# Varying a minibinder against HypA

The target is the hydrogenase maturation factor HypA from Alphaproteobacteria.

Target sequence: MHELSITRNIVAIVAEAAKGRPVDRVTLEVGRLSGVMSTAIAFCFDVVAKGTALEAAQLQIKEIDGRARCHDCGDEFDTPDLYTSCPCGSHRFTRLRGEELKIKTMELREVA

Starting minibinder: NRVERRLKRILRRRLSRGFRRFLRRYRRENPDAEEEEIELWRELFEKLLSILARLAAKNGGDLNAARRFVRRFASGNFDAFLRGFFRELAKEF

Modelled complex:
């Protein structure tokens, strides 16, 4: 999945949900193991958002650290990249988080 | 700013060949790409030129800061197309 296409999809989803109301902020959760570079999404965002309800929106990206559980020793351990294995030496583990790519929140402009 | 506009013209002339090379590859690899998607790449290129012109202006017109910026993105472990965009532009420095 390409960051430009991902950014286009995110903007389309938020704009549809906004129902024509201006969007003030979009918060994304992006896992460090997702294969998606959050800085690339940020680079594309304002270009893609131009002419949409998100044109003036602030983009906030929360990076989610990778974490796994080892099947050999039972410990949970951090996985800062795809090449990290359990400190015990095992490569038998299940990833718990770090692969996220989702819209966490959107905040709409509300005027009294 | 007049300085930034002049530097942007210089950078556009320098980088346009790399950008055209990227777009030809992109179209070849994505034959179903709509013109709206291609136009987004052109807008991204214009945004990048503005960023690079500002960086060069802050550094007395020296393009080394612009080169470093492009190379940083080109060397990332990321999505092939956006990385490819920066890699083709990096070749022009």
């Amino acid at each position: 999945m390409h960051e430009l296409s991902i950014t286009r999809n995110i903007v389309a989803i938020v704009a549809e949900a906004a129902k024509g109301r201006p969007v003030d902020r979009v918060t994304l959760e992006v896992g460090r193991l997702s294969g998606v570079m959050s800085t690339a999404i940020a680079f594309c965002f304002d270009v893609v958002a131009k002419g949409t309800a998100l044109e003036a929106a602030q983009l906030q990206i929360k990076e989610i650290d990778g974490r796994a559980r080892c099947h050999d020793c039972g410990d949970e351990f951090d996985t800062p990249d795809l090449y990290t294995s359990c400190p015990c030496g095992s490569h038998r583990f299940t990833r718990l988080r770090g692969e996220e790519l989702k819209i966490k929140t959107m905040e709409l402009r509300e005027v009294a | 700013n007049r300085v930034e506009r002049r530097l942007k013209r210089i950078l556009r002339r320098r980088l346009s060949r790399g950008f055209r090379r990227f777009l030809r590859r992109y179209r070849r690899e994505n034959p179903d790409a709509e013109e709206e998607e291609i136009e987004l790449w052109r807008e991204l290129f214009e945004k990048l030129l503005s960023i690079l012109a500002r960086l060069a202006a802050k550094n007395g017109g020296d393009l080394n800061a612009a080169r470093r910026f492009v190379r940083r993105f080109a060397s990332g472990n990321f999505d092939a197309f956006l990385r490819g965009f920066f890699r083709e532009l990096a070749k022009e420095f």

All structures and changes in binding described here are computational predictions, not measurements.

## Step 1: F81D

How does the binder compare with the starting design after F81D? It is predicted to bind comparably. Phe81, in the binder's fourth helix, rests against the target's His2, and the aspartate forms a hydrogen bond with that same histidine. A polar contact apparently substitutes for an aromatic one. The starting design remains the incumbent, the best design so far.

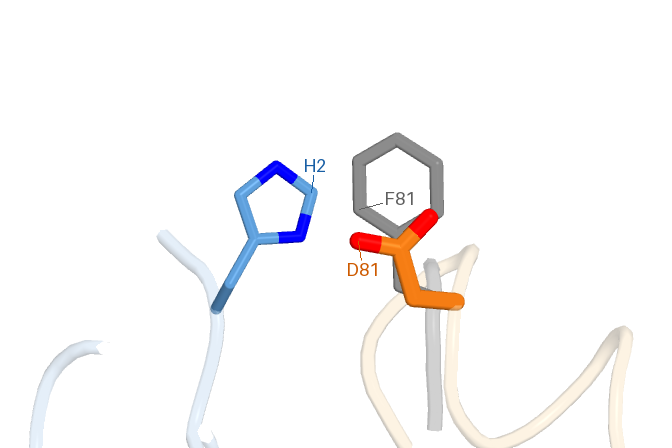
F81D beside the target's His2, with the old side chain in gray, the new one in orange and the target in blue. The close-ups each come from a single predicted structure, whose polar contacts are dashed; the text goes by what most predictions agree on, which may be fewer bonds.

## Step 2: L44M

Would L44M disrupt binding to the target? Yes, predicted binding weakens, and the mutation is dropped. Leu44, in the binder's second helix, nestles among the target's Leu4, Phe43, Cys44 and Val47. The variant cannot be placed reliably, so its contacts are unknown. Methionine is also hydrophobic, but its flexible, unbranched chain may fit this patch less snugly.

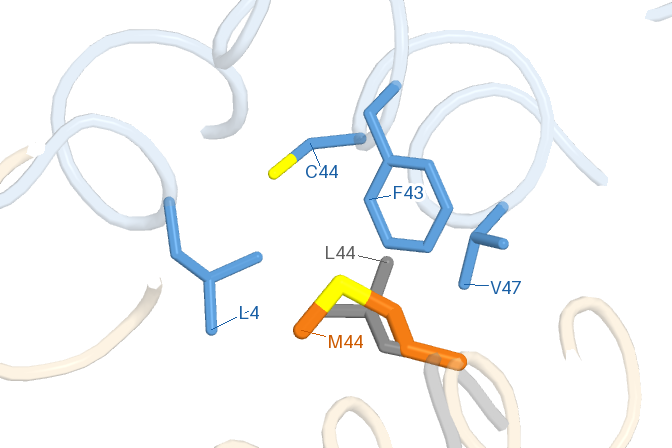
L44M with the target's Leu4, Phe43, Cys44 and Val47.

## Step 3: F81R

Is F81R expected to increase affinity? No, a decrease is expected, so the incumbent stays. Arginine replaces the binder ring that lies against the target's His2, and no dependable pose emerges. Since aspartate is tolerated here, losing the ring is unlikely to be the whole problem. Arginine's length or positive charge is a more plausible cause.

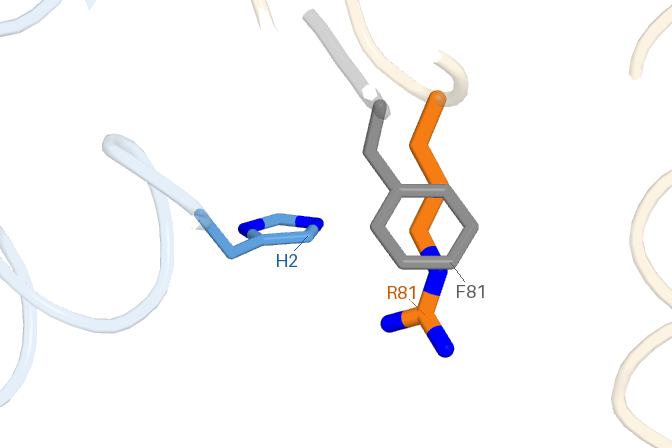
F81R next to the target's His2.

## Step 4: E36W+L40H

Does E36W+L40H reduce the binder's affinity? Yes, computed affinity falls sharply, and neither mutation is kept. In the binder's second helix, Glu36 only grazes the target's Arg8, while Leu40 sits against both Leu4 and Arg8. The variant's placement is uncertain. A polar histidine could spoil hydrophobic packing, and tryptophan removes a negative charge near the arginine, but their effects cannot be separated.

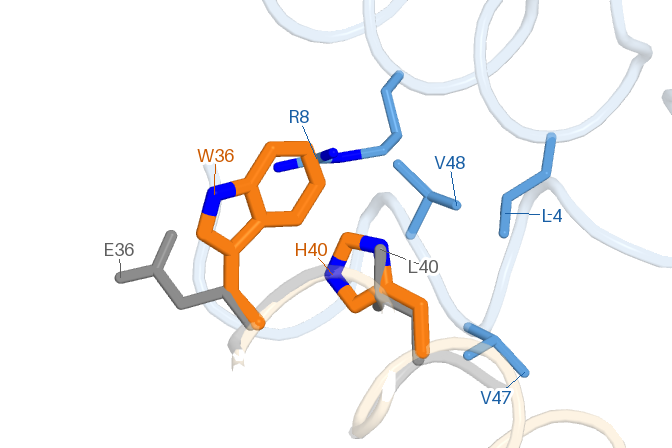
E36W+L40H overlaid on the incumbent's pose, with the target's Leu4, Arg8, Val47 and Val48.

## Step 5: E37Y

Does E37Y disrupt association with the target? No, modelled association is about the same. Glu37, in the binder's second helix, just brushes the target's Leu4, Ser5 and Arg8. Tyrosine lies against Leu4 and Arg8 and hydrogen-bonds to Ser5, while the binder's Leu48 gains contact with the target's Phe43. Why these additions bring no benefit is unclear, and Glu37 stays.

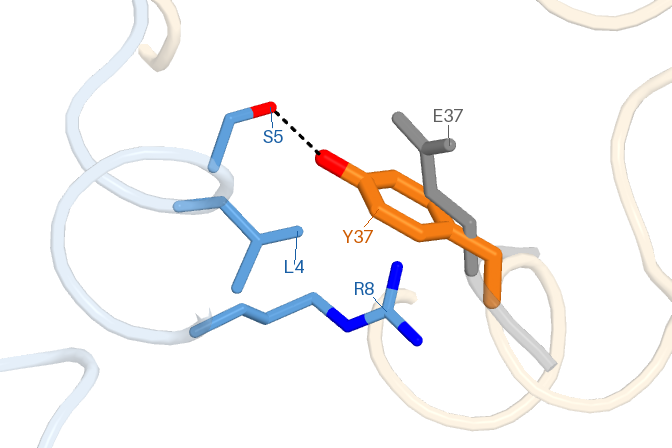
E37Y near the target's Leu4, Ser5 and Arg8.

## Step 6: D79Y

Is the D79Y variant predicted to be the better binder? No, it is predicted to be worse and is set aside. The binder's loop residue Asp79 touches the target's His2 and Glu3 and hydrogen-bonds to the Glu3 backbone, although this brings two negative charges together. Tyrosine keeps only the His2 contact, and the binder's Phe81 picks up the target's Met1. Losing the hydrogen bond or adding bulk may outweigh any relief from repulsion.

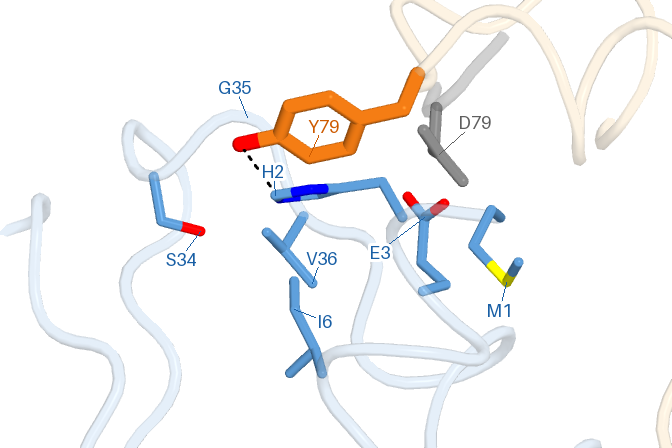
D79Y among target residues including Met1, His2 and Glu3.

## Step 7: E43G+F81D

Following E43G+F81D, how does the binder compare with the incumbent? It is predicted to bind better, and both mutations are carried forward. Glu43, in the binder's second helix, leans on the target's Val47, which glycine hardly reaches. Asp81 gives up the phenylalanine's contact with the target's His2 and finds no consistent partner, while the binder's Leu40 gains the target's Val48.

F81D alone makes little difference, which points to E43G, either by itself or together with Asp81. Removing the glutamate may let the helix settle more closely against the target's hydrophobic surface.

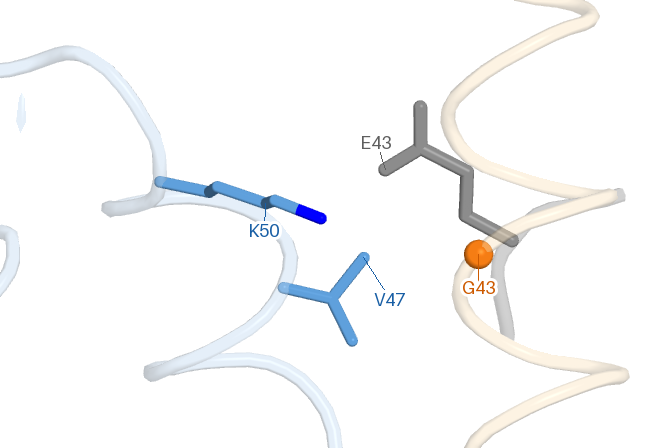
E43G with the target's Val47 and Lys50.

## Step 8: L44F+F73Y

Would L44F+F73Y disrupt binding? Yes, predicted binding is far worse, and the pair is discarded. The binder's Leu44 now contacts the target's Phe43, Cys44 and Val47, whereas Phe73, in the binder's third helix, has no lasting contact with the target. The variant yields no trustworthy pose. Crowding by a rigid ring at position 44 is a reasonable guess, though the tyrosine could also disturb the binder's own fold.

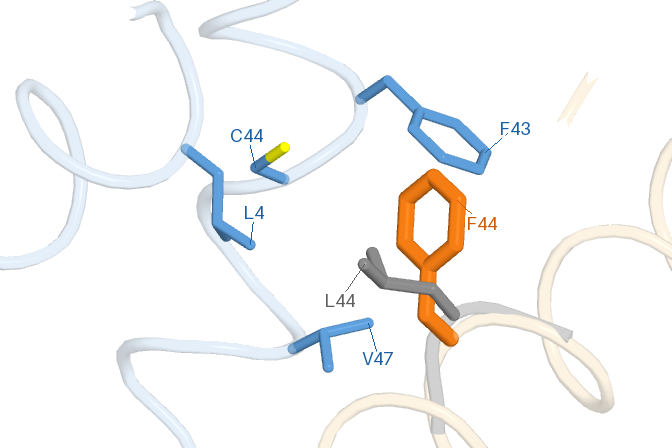
L44F superimposed on the incumbent's pose, with the target's Leu4, Phe43, Cys44 and Val47.

## Step 9: L40Y

Is L40Y expected to raise affinity? No, it is expected to lower it, so leucine stays. The binder's Leu40 lies against the target's Arg8 and Val48. With tyrosine, the binder adopts a different pose and the ring meets the target's Lys50 instead. The shift suggests that the original site does not readily accommodate a large aromatic group.

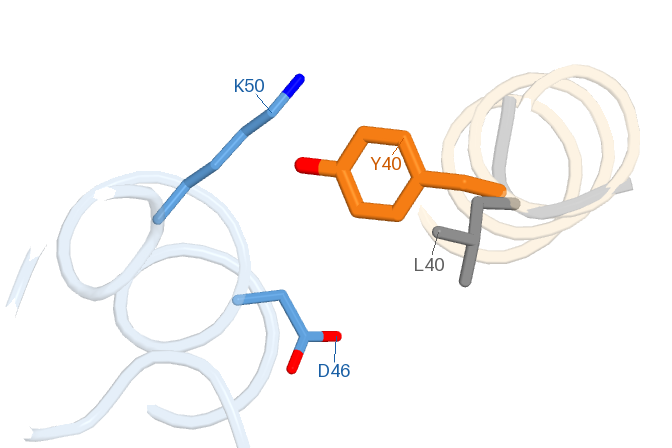
L40Y with the earlier binder laid onto the new pose, beside the target's Asp46 and Lys50.

## Step 10: L82A

Does L82A reduce affinity for the target? Yes, modelled affinity drops steeply, and the incumbent holds. Leu82, in the binder's fourth helix, presses against the target's Ala40, and the alanine variant has no reliable placement. Because the target offers only a methyl group there, the binder probably needs a longer hydrophobic side chain to close the gap.

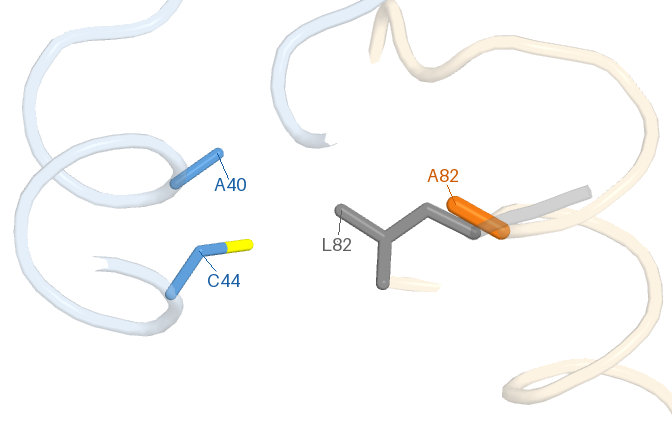
L82A with the target's Ala40 and Cys44.

## Step 11: D79S

Does D79S disrupt the binder's association with HypA? No, association is predicted to improve, and this variant becomes the incumbent. The binder's Asp79 touches the target's His2 and makes a backbone hydrogen bond with Glu3. Serine loses the His2 contact but keeps that bond and adds another to Glu3. The binder's Phe85 also comes to rest on the target's Phe43.

A small, neutral hydroxyl group can donate a hydrogen bond to a glutamate that aspartate would repel. This may explain why serine helps where the much bulkier tyrosine does not.

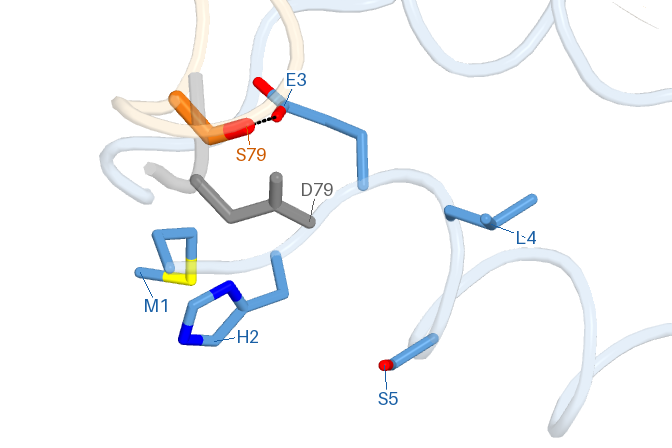
D79S alongside the target's Met1, His2, Glu3, Leu4 and Ser5.

## Step 12: L40M

Is the L40M variant predicted to bind better? No, it is predicted to be far worse and is not kept. In the incumbent, the binder's Leu40 bridges the target's Leu4, Arg8, Val47 and Val48. Methionine retains only Arg8. Hydrophobicity alone seems insufficient here, and leucine's branched shape is probably what lets it reach both sides of the site.

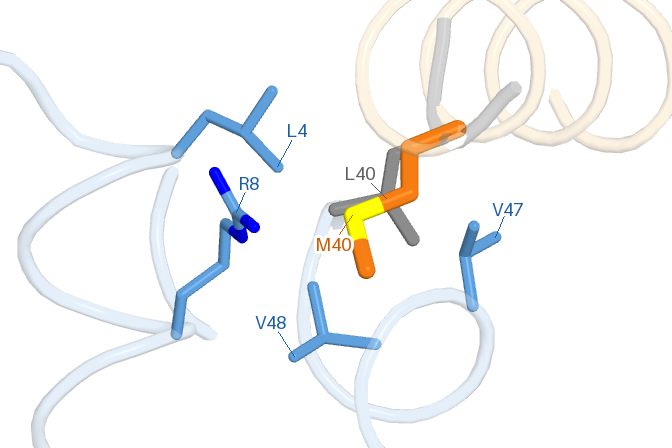
L40M amid the target's Leu4, Arg8, Val47 and Val48.

## Step 13: L40W+K47L

How does L40W+K47L compare with the incumbent? Its computed binding is much weaker, so both mutations are dropped. Tryptophan replaces the leucine spanning the target's Leu4, Arg8, Val47 and Val48. Lys47, also in the binder's second helix, lies along the target's Phe43, Asp46 and Val47, forming a salt bridge with Asp46 and a hydrogen bond to the Phe43 backbone.

The variant's pose is unresolved, but a leucine side chain can make neither polar interaction, and tryptophan may be too large. Either mutation, or both, could be responsible.

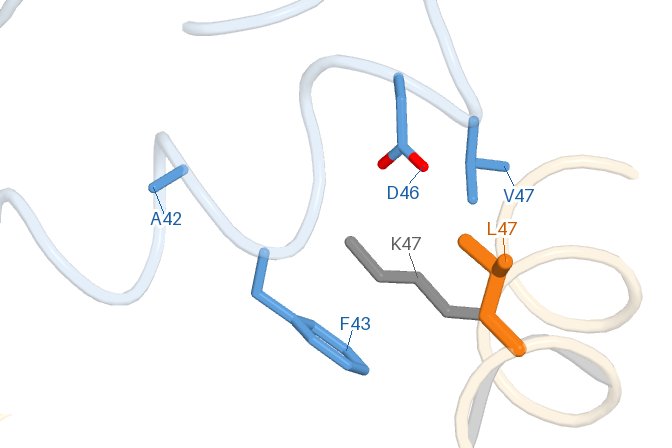
K47L mapped onto the incumbent's pose, with the target's Ala42, Phe43, Asp46 and Val47.

## Step 14: L48I

Would L48I impair binding? Yes, predicted binding declines, and the incumbent is unchanged. Leu48, in the binder's second helix, only skims the target's Phe43. Isoleucine makes fuller contact with that ring, and the binder's Leu44 gains the target's Leu4. However, the binder's Leu82 and Phe85 both lose their hold on Phe43. Branching closer to the backbone may improve local packing at the fourth helix's expense.

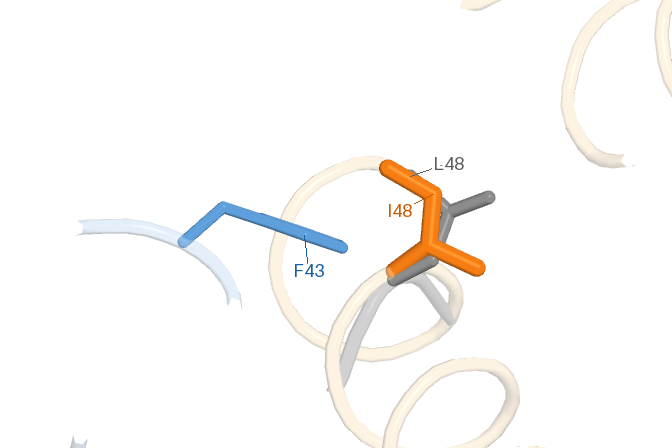
L48I beside the target's Phe43.

## Step 15: L82A

With Ser79 now in the binder, is L82A expected to increase affinity? No, a large decrease is again expected, and leucine is retained. Here the binder's Leu82 contacts the target's Ala40 and Phe43. Alanine meets the target's Met1 instead, as do the binder's Trp41 and Asp81.

Ser79 loses its backbone hydrogen bond with the target's Glu3, Asp81 loses a hydrogen bond it had formed with the target's His2, and the binder's Phe85 leaves Phe43. These widespread changes suggest that Leu82 helps position this whole part of the interface.

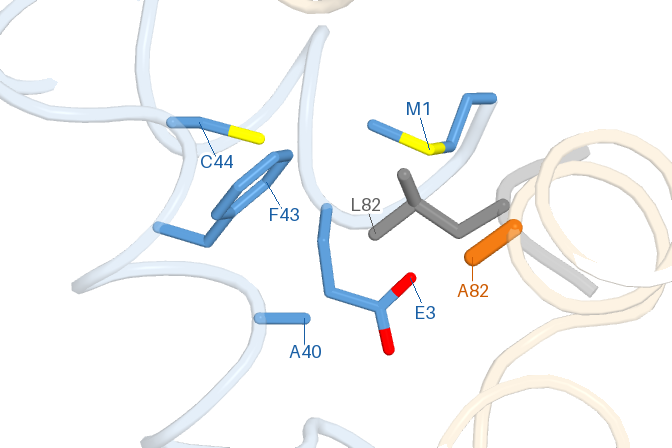
L82A with the target's Met1, Glu3, Ala40, Phe43 and Cys44.

## Step 16: G76Q

Does G76Q reduce the binder's affinity? No, computed affinity rises, making this the new incumbent. Gly76, in a binder loop, has no consistent target contact, whereas glutamine reaches the target's Met37. The binder's Ile51 and Ser79 also gain contacts with the target's Phe43 and His2, respectively, though Asp81 loses its hydrogen bond to His2. Glutamine probably supplies extra packing surface, and replacing glycine may steady the loop.

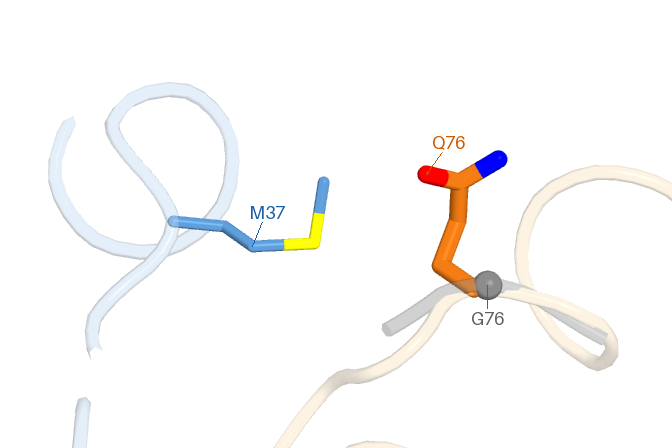
G76Q next to the target's Met37.

## Step 17: Q76W

Does Q76W disrupt association with the target? Yes, modelled association weakens, so glutamine stays. The binder's Gln76 rests on the target's Met37, but tryptophan lies against Thr39 instead. The binder's Ser79 and Leu82 also lose their contacts with the target's His2 and Glu3, respectively. The large ring may nudge the loop and the adjoining helix out of position.

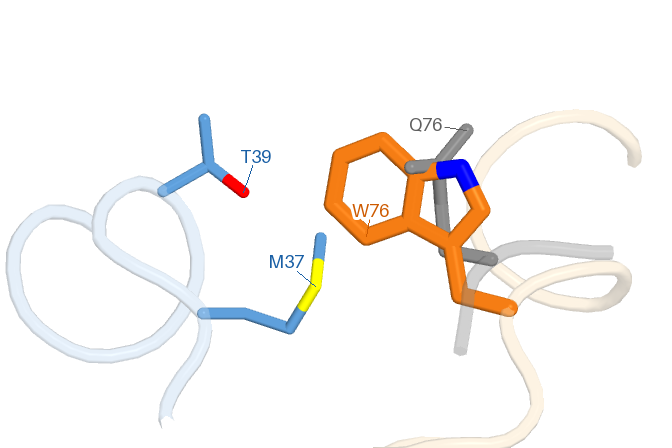
Q76W with the target's Met37 and Thr39.

## The final design: E43G+G76Q+D79S+F81D

The best design overall is the incumbent from step 16. It is predicted to bind far better than the starting design, and its interface is modelled with confidence.

Final sequence: NRVERRLKRILRRRLSRGFRRFLRRYRRENPDAEEEEIELWRGLFEKLLSILARLAAKNGGDLNAARRFVRRFASQNFSADLRGFFRELAKEF

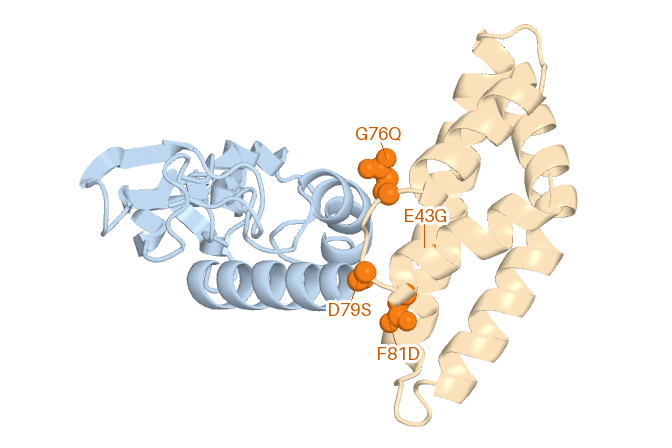
The final complex, with HypA in pale blue, the binder in pale orange and side chains that differ from the start as orange spheres.

## What HypA wants from a binder

The predictions favor closely fitted hydrophobic contact with the target's helical surface around Leu4, Ala40, Phe43, Cys44, Val47 and Val48. The binder's Leu40, Leu44 and Leu82 carry this interface, and every variant that replaces one of them fares worse. The binder's Ile51, Phe85 and Phe86 help surround Phe43, while its Trp41 covers Leu4.

Around that core, the modelled complex pairs opposite charges: the binder's Lys47 with the target's Asp46, and the binder's Glu36 with the target's Arg8, although neither pairing is tested alone. The predictions favor a small, neutral hydrogen-bond donor, serine, at binder position 79 facing the target's Glu3. They also favor glutamine at 76, which joins the binder's Phe78 against the target's Met37. Glycine at binder position 43 is favored in combination with aspartate at 81, which in the final complex hydrogen-bonds to the backbone of the target's Met1.

On the binder, the predictions argue against alanine at 82, arginine at 81 and large aromatic rings at 40, 76 or 79. Even conservative swaps, such as methionine at 40 or 44 and isoleucine at 48, weaken predicted binding, suggesting that this surface is as sensitive to a side chain's shape as to its hydrophobicity.